The target was a bacterial STAS domain-containing protein.

Target sequence: MGGGRKFQACIFREAQKEMNFLVERKGNFLVIIYNSEFIADDTSEIKRSVYDNFDVKEVILDISGVKLVSTPSLGALLSIHKHCIQYDKKLTLVGLSPYIKEIFALTKLVRVFNIKESVEEVLNEAKNESIDSESKKS

Starting nanobody, numbered sequentially along the chain: QVQLVESGGGLVQPRGSLRLSCAASGFISLFLEVSWYRQAPGKEREMVSTINFLRNKTNYSDSVKGRFTISRDNAKNTVYLHMNSLKPEDTAVYYCNAKRGSLNPWGQGTQVTVSS

Modelled complex:
Amino acid sequence: MGGGRKFQACIFREAQKEMNFLVERKGNFLVIIYNSEFIADDTSEIKRSVYDNFDVKEVILDISGVKLVSTPSLGALLSIHKHCIQYDKKLTLVGLSPYIKEIFALTKLVRVFNIKESVEEVLNEAKNESIDSESKKS
Amino acid sequence: QVQLVESGGGLVQPRGSLRLSCAASGFISLFLEVSWYRQAPGKEREMVSTINFLRNKTNYSDSVKGRFTISRDNAKNTVYLHMNSLKPEDTAVYYCNAKRGSLNPWGQGTQVTVSS
């Protein structure tokens, strides 16, 4: 199979991997909804999705389906963060369970990540900032 | 907080058609799965149809296969249930449900009545 090293189009059709995340563009945001109870396996594909949407400068990663994080999970999240920084993108994490929020506090990752409650909060804040600017003149 | 609102219910004659709509206060396309359920008087709520956005896969209960079609229109922020060849046994309150991680909102339902 010569396609694996020289050209990947034919191989990718046969070997397409089911991803555990949904990707949607909403205005100036790339929204990634992760659908697994454990995050560590999809880092390359998430990073690829961020890169493939090069023109989008804000990334929201929703991990509300994640129940368990380990040292590899924290490493995966930091790697995605670094990838976003490398390409001048802002990463916002949302949907952290109370358990995961506690881990982030103990490990001081709350100082590293921009953390919000939900995708809707982030998107509504961006919309409300625009509306508030227009409304506050009176 | 995301809210779902169903519409399009009503009274219809047998073999008639209706289109139900499920609209979200947020973006419907950001859910991993949207489903229609129905509950007839005195019966348990049952699944009618599901659309999985991650896998682009639809499913139908046996009782509605070939008659009902679930679809989405991301531009209108809506999931539809197209109901054809309606029967009196399709009479029920129809509910929309969506799933994203731990978020699992339900609509309040829309009544469909198929006259006999």
């Amino acid at each position: 199979m010569g396609g694996g090293r020289k050209f990947q189009a034919c191989i990718f059709r046969e070997a397409q991997k089911e991803m555990n995340f949904l990707v949607e563009r909403k205005g100036n945001f790339l929204v990634i909804i992760y659908n697994s109870e454990f995050i560590a396996d999809d880092t390359s594909e998430i990073k690829r999705s961020v890169y493939d949407n090069f023109d989008v400068k804000e990334v929201i990663l929703d991990i509300s389906g994640v129940k368990l994080v380990s040292t590899p999970s924290l490493g995966a999240l930091l790697s995605i963060h670094k990838h976003c920084i490398q390409y001048d993108k802002k990463l916002t994490l949302v949907g952290l369970s109370p358990y995961i929020k506690e881990i982030f506090a103990l490990t001081k990752l709350v100082r590293v990540f921009n953390i919000k409650e939900s995708v809707e909060e982030v998107l509504n804040e961006a919309k409300n900032e625009s509306i508030d600017s227009e409304s506050k003149k009176s | 907080q995301v809210q779902l609102v169903e519409s399009g219910g009503g009274l219809v004659q047998p073999r008639g058609s209706l289109r139900l709509s499920c609209a979200a206060s947020g973006f419907i396309s950001l859910f991993l799965e949207v489903s229609w359920y129905r509950q007839a008087p005195g019966k348990e709520r049952e699944m009618v149809s599901t659309i999985n956005f991650l896998r682009n896969k639809t499913n139908y209960s046996d009782s509605v296969k070939g008659r009902f079609t679930i679809s989405r229109d991301n531009a209108k922020n809506t999931v539809y249930l197209h109901m054809n060849s309606l029967k009196p046994e399709d009479t029920a309150v129809y509910y929309c449900n969506a799933k994203r991680g731990s978020l699992n909102p339900w609509g309040q339902g829309t009544q469909v009545t198929v006259s006999s």

All structures and outcomes here were computed, and none was confirmed by experiment.

The L32N+R55K+R100A variant was predicted to bind the target far worse than the starting design. The binder's Leu32 (CDR1) had packed against target Leu22, Ile33 and Asn35. Its Arg55 (CDR2) had formed a salt bridge with target Glu18 and a hydrogen bond to the Met19 backbone, while its Arg100 (CDR3) had rested on target Ile33 and paired with Glu120. The variant had no reliable pose, so the loss could not be traced to any one change.

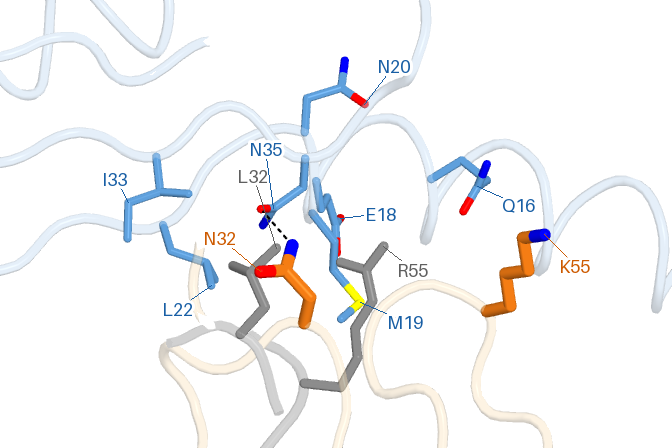
L32N and R55K near target Glu18, Met19, Leu22, Ile33 and Asn35, with old side chains gray, new ones orange and target residues blue. Throughout, dashed lines are the polar contacts of just the one model drawn; the text goes by what most predictions agree on, which may be fewer bonds.

Predicted binding strength for F27Y+S29R+S102A was much lower than for the running best, still the starting design. In CDR1, Phe27 had packed on target Lys26 and Leu123, and Ser29 had hydrogen-bonded to Lys26. Ser102 in CDR3 had only grazed target Ser64. An arginine beside that lysine may have been repelled, but the model found no convincing placement to check this against.

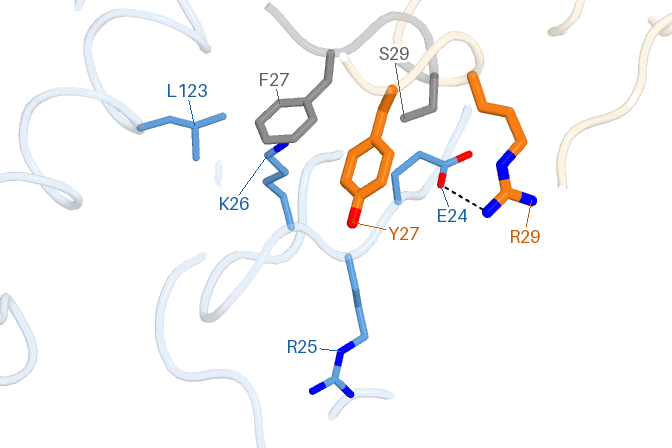
S29R and F27Y with target Glu24, Lys26 and Leu123.

Modelled binding after I28S+L32F+R55K deteriorated sharply. The binder's Phe32 lost target Ile33, and Lys55 only brushed Glu18, keeping neither the salt bridge nor the backbone hydrogen bond. Ser28 lightly touched target Glu24 and Lys26, where Ile28 had made no steady contact. Binder residues 27, 29 and 30 all let go of Lys26, and although Phe27 gained target Asn124 and Leu30 gained Ile33, this apparently did not compensate.

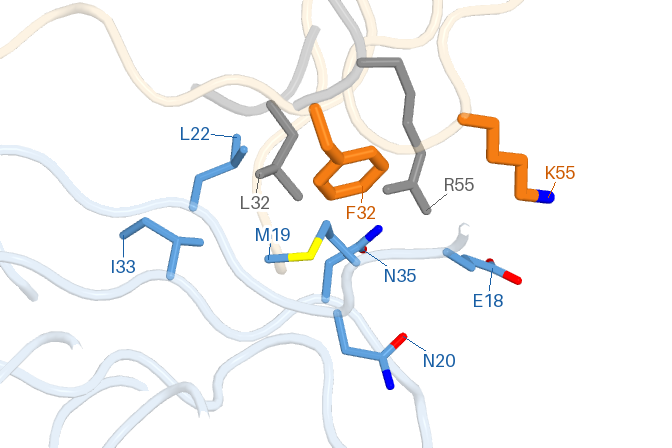
L32F and R55K with target Glu18, Met19, Leu22 and Ile33.

According to the structural model, F27Y+L32K greatly decreased binding. The binder's Tyr27 kept the contacts of phenylalanine, but Lys32 held only target Asn35, giving up Leu22 and Ile33. Binder Leu30 picked up Ile33. A charged side chain suits such a greasy patch poorly, which made L32K the likelier cause, though it was not tested alone.

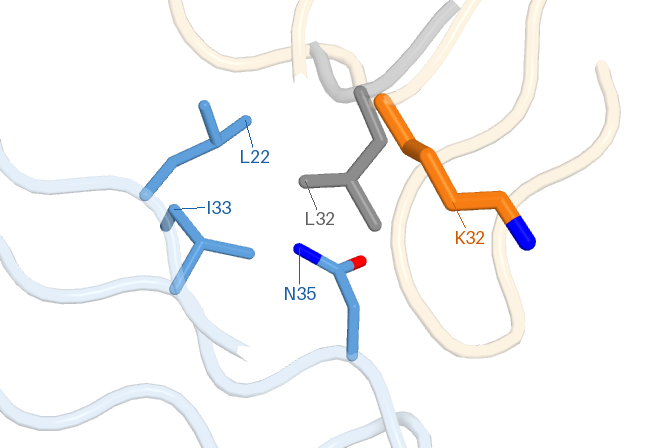
L32K with target Leu22, Ile33 and Asn35.

In simulations, L54M+R100Y+S102Y bound far less favorably than the running best. Leu54 in CDR2 had packed on target Phe21, Leu22 and Asn35. Tyrosine at binder position 100 could not replace arginine's salt bridge to Glu120, but with the pose uncertain, the part played by each change stayed unknown.

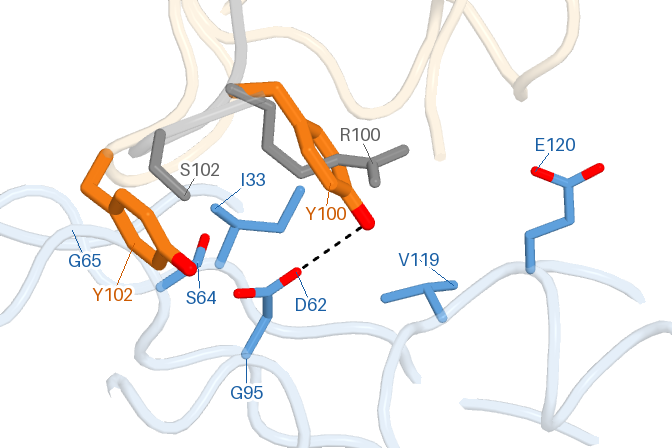
R100Y and S102Y with target Ile33, Asp62, Ser64 and Glu120.

The F27I+F31L+R100P variant was expected to bind much worse. It removed two CDR1 rings, one that had packed on target Lys26 and Leu123 and one that had only skimmed Leu22. Proline also took away the charge at binder position 100 and would constrain the CDR3 backbone. No dependable complex emerged.

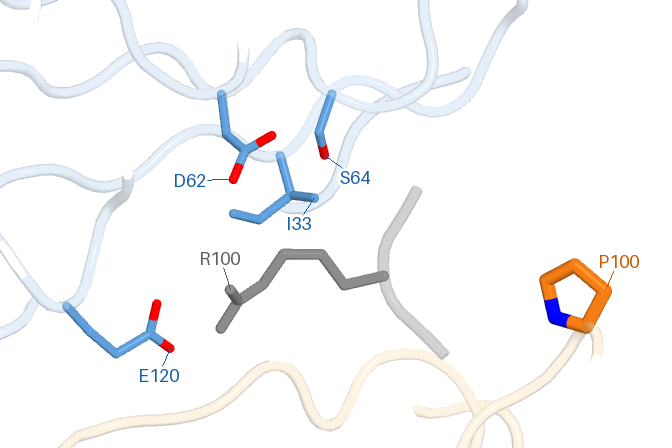
R100P, laid onto the earlier design's pose, with target Ile33, Asp62, Ser64 and Glu120.

Computed binding strength for L54I+R55I+R100H fell far below that of the running best. The changes reshaped the side chain facing target Phe21 and Leu22 and removed the arginines paired with Glu18 and Glu120. Isoleucine has no charge and histidine is mostly neutral, so lost salt bridges were a plausible cause, although the pose was too doubtful to show it.

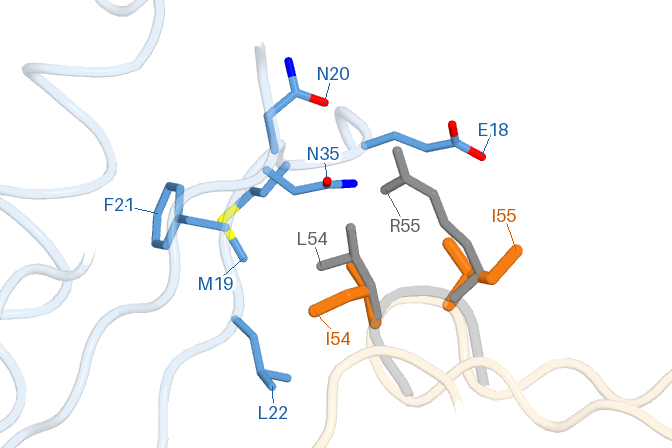
L54I and R55I, laid onto the earlier design's pose, with target Glu18, Met19, Phe21 and Leu22.

Predicted binding after L32Y+L54F weakened greatly. The binder's Tyr32 touched only target Asn35, leaving Leu22 and Ile33. Phe54 kept the partners of leucine, but neighboring Arg55 lost its hydrogen bond to the target's Met19 backbone. Either ring may have been too bulky for its place.

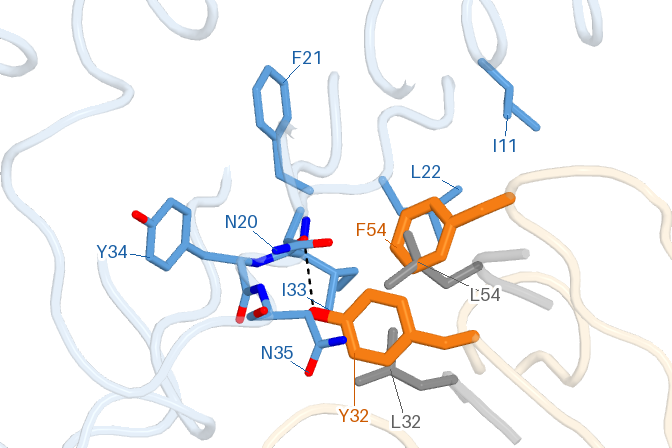
L54F and L32Y with target Phe21, Leu22, Ile33 and Asn35.

The structural model indicated that L30F decreased binding by a wide margin. Leu30 in CDR1 had packed on target Glu24, Lys26 and Val31, and phenylalanine kept these while also reaching Val119 and Leu123. The contacts did not explain the loss, a reminder that touching more of a target need not mean fitting it better.

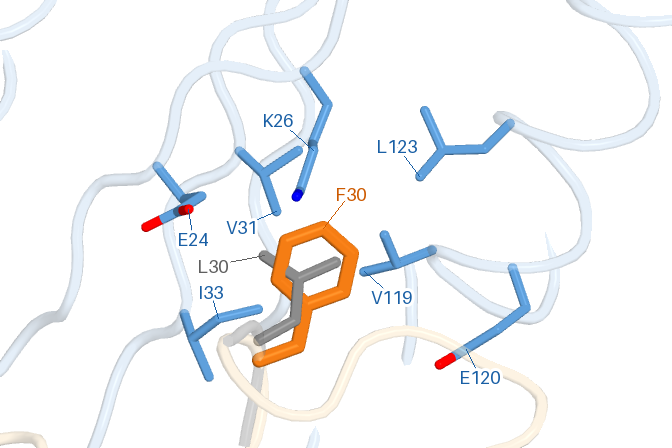
L30F with target Glu24, Lys26, Val31, Val119 and Leu123.

In simulations of the complex, L30I+L54H bound much less favorably than the running best. Both binder leucines had packed on the target's strands, Leu30 around Val31 and Leu54 around Phe21. Isoleucine branches closer to the backbone and histidine is more polar, so either could have spoiled the fit, but the variant could not be placed with confidence.

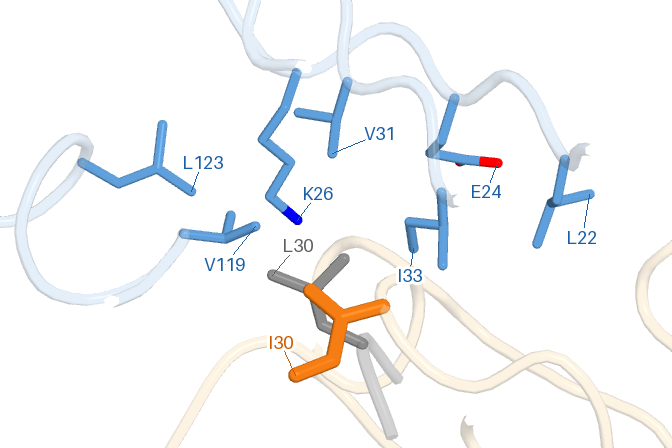
L30I with target Glu24, Lys26 and Val31.

The S29T variant was predicted to bind worse. The binder's Ser29 had hydrogen-bonded to target Lys26, whereas threonine made only glancing contact. Both carry a hydroxyl, so the added methyl group may have kept it from pointing the right way.

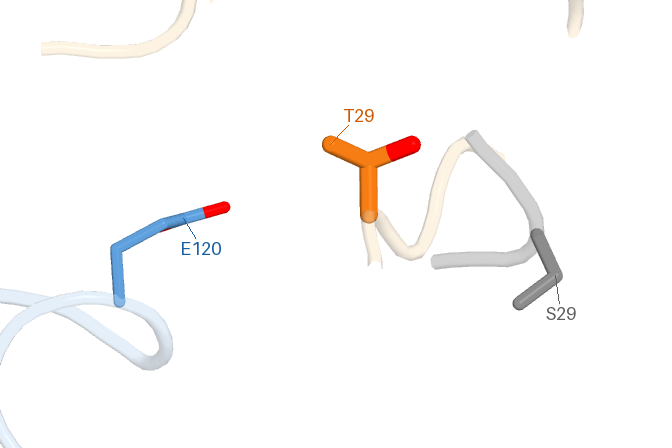
S29T, with the old binder laid onto the new pose and target Glu120 drawn.

Predicted binding strength for F27W+S29D+K57S was higher than for the running best. The binder's Trp27 kept target Lys26 and Leu123 and spread onto the helix residues Glu120 and Asn124. Asp29 formed a salt bridge with Lys26, despite lying near the like charge of target Glu24. Position 57 in CDR2 made no steady contact before or after. The broader ring and the charge pair probably helped, though neither was isolated. This variant became the running best.

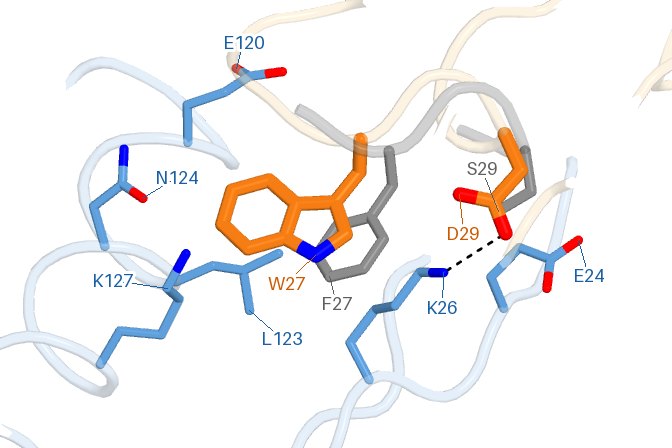
F27W and S29D with target Glu24, Lys26, Glu120, Leu123 and Asn124.

Computed binding after L32G dropped steeply. With no side chain, binder position 32 lost its hold on target Leu22, Ile33 and Asn35, and a new salt bridge from binder Arg100 to target Asp62 did not make up for it. This single change was the clearest evidence that the hydrophobic patch needed filling, although glycine may also have loosened the loop.

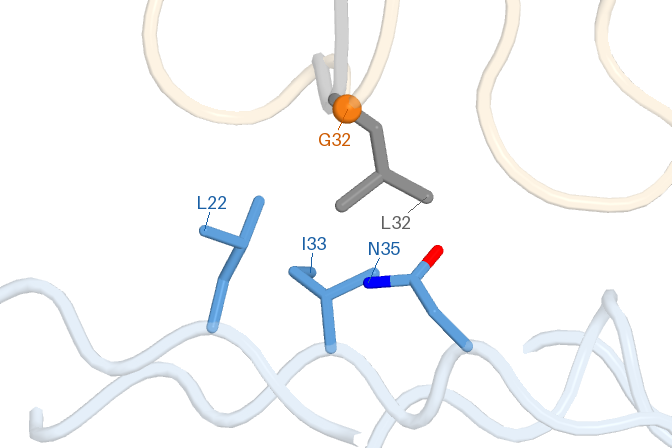
L32G with target Leu22, Ile33 and Asn35.

According to the model, F53N increased binding. This CDR2 position only brushed target Leu22, whether as phenylalanine or asparagine, so the contacts did not account for the gain. A small polar residue may simply have suited the loop better than a little-used ring. The change was carried forward.

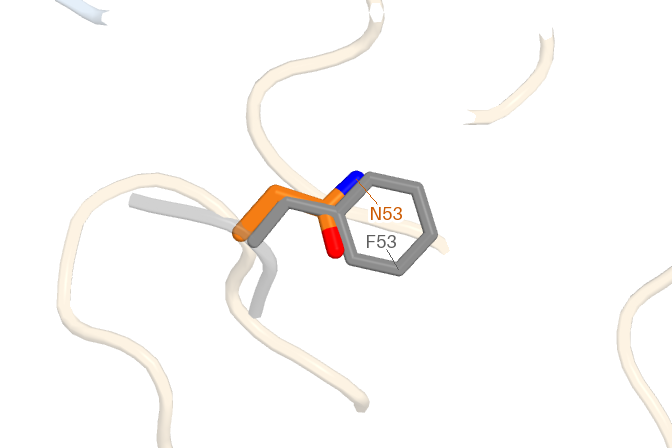
F53N, with no target residue close enough to be drawn.

In simulations, D29Y+L54F+R55K bound far less favorably than the new running best. Tyrosine removed the charge that had paired with target Lys26, while the CDR2 changes disturbed the residues facing Phe21, Leu22 and Glu18. Without a trustworthy pose, their effects could not be separated.

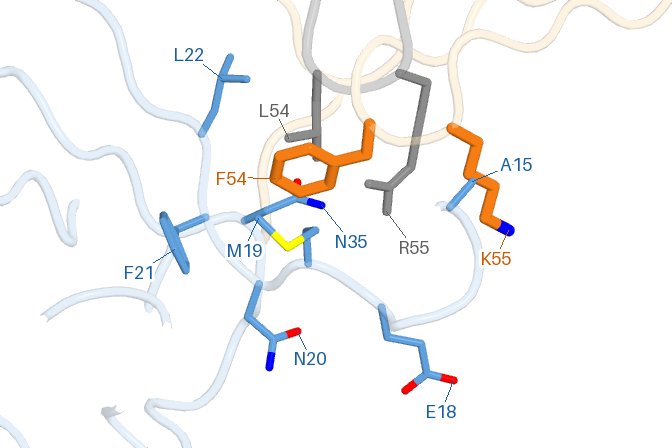
L54F and R55K with target Glu18, Met19, Phe21 and Leu22.

The L54F variant was expected to bind worse. The binder's Phe54 kept target Phe21 and Leu22, gained Met19 and Asn20, and lost Asn35. As in L32Y+L54F, binder Arg55 lost its hydrogen bond to the Met19 backbone, suggesting that the ring disturbed its neighbor.

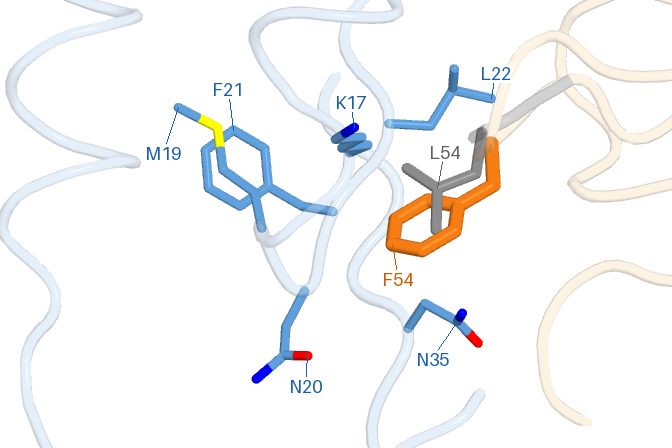
L54F, with the old binder laid onto the new pose, beside target Met19, Asn20, Phe21, Leu22 and Asn35.

Modelled binding strength for L32I+S102Y was higher than for the running best. The binder's Ile32 preserved the packing on target Leu22, Ile33 and Asn35. Ser102 had by then formed a backbone-to-backbone hydrogen bond with target Ser64, and tyrosine kept it while packing on Ser64 and Gly95. Binder Asn53 also settled against Leu22, and Arg100 gained a salt bridge to Asp62. The added packing offered a plausible explanation, but neither change could be credited alone. Both were kept.

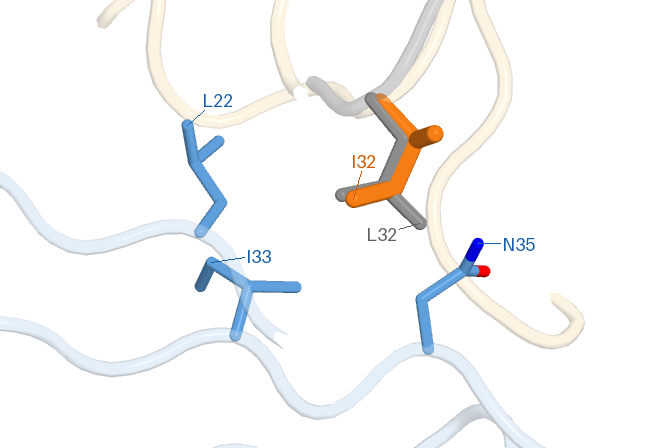
L32I with target Leu22, Ile33 and Asn35.

The best design overall carried F27W+S29D+L32I+F53N+K57S+S102Y. It had a confidently modelled interface and was predicted to bind far better than the starting design.

Final sequence: QVQLVESGGGLVQPRGSLRLSCAASGWIDLFIEVSWYRQAPGKEREMVSTINNLRNSTNYSDSVKGRFTISRDNAKNTVYLHMNSLKPEDTAVYYCNAKRGYLNPWGQGTQVTVSS

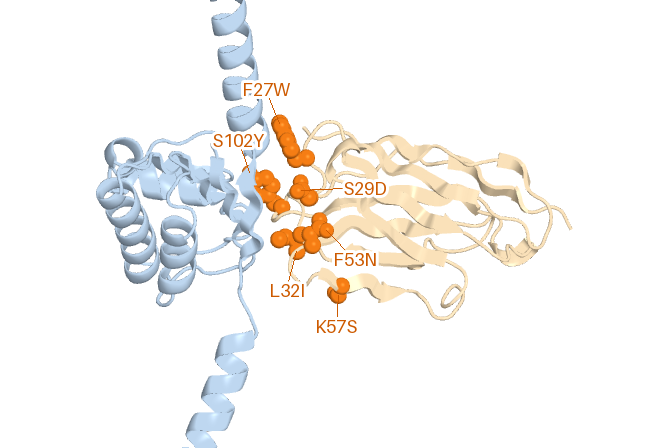
The whole final complex, with the target pale blue, the binder pale orange and side chains that differ from the start as orange spheres.

For this target, the predictions favored medium-sized aliphatic side chains against the strands: binder Leu30 on Val31, leucine or isoleucine at 32 on Leu22 and Ile33, and Leu54 on Phe21 and Leu22. Around that core, they favored tryptophan at binder position 27 against the Leu123 helix, aspartate at 29 facing Lys26, and tyrosine at 102 over Ser64 and Gly95, though each arrived alongside other changes. Asparagine was preferred to phenylalanine at 53.

The predictions also favored keeping binder Arg55 for Glu18 and Arg100 for Asp62 and Glu120. Every variant that replaced either fared much worse, but always with other changes present. The choices to avoid were phenylalanine at binder positions 30 or 54, threonine at 29 and glycine at 32, and probably also aromatic or charged side chains at 32.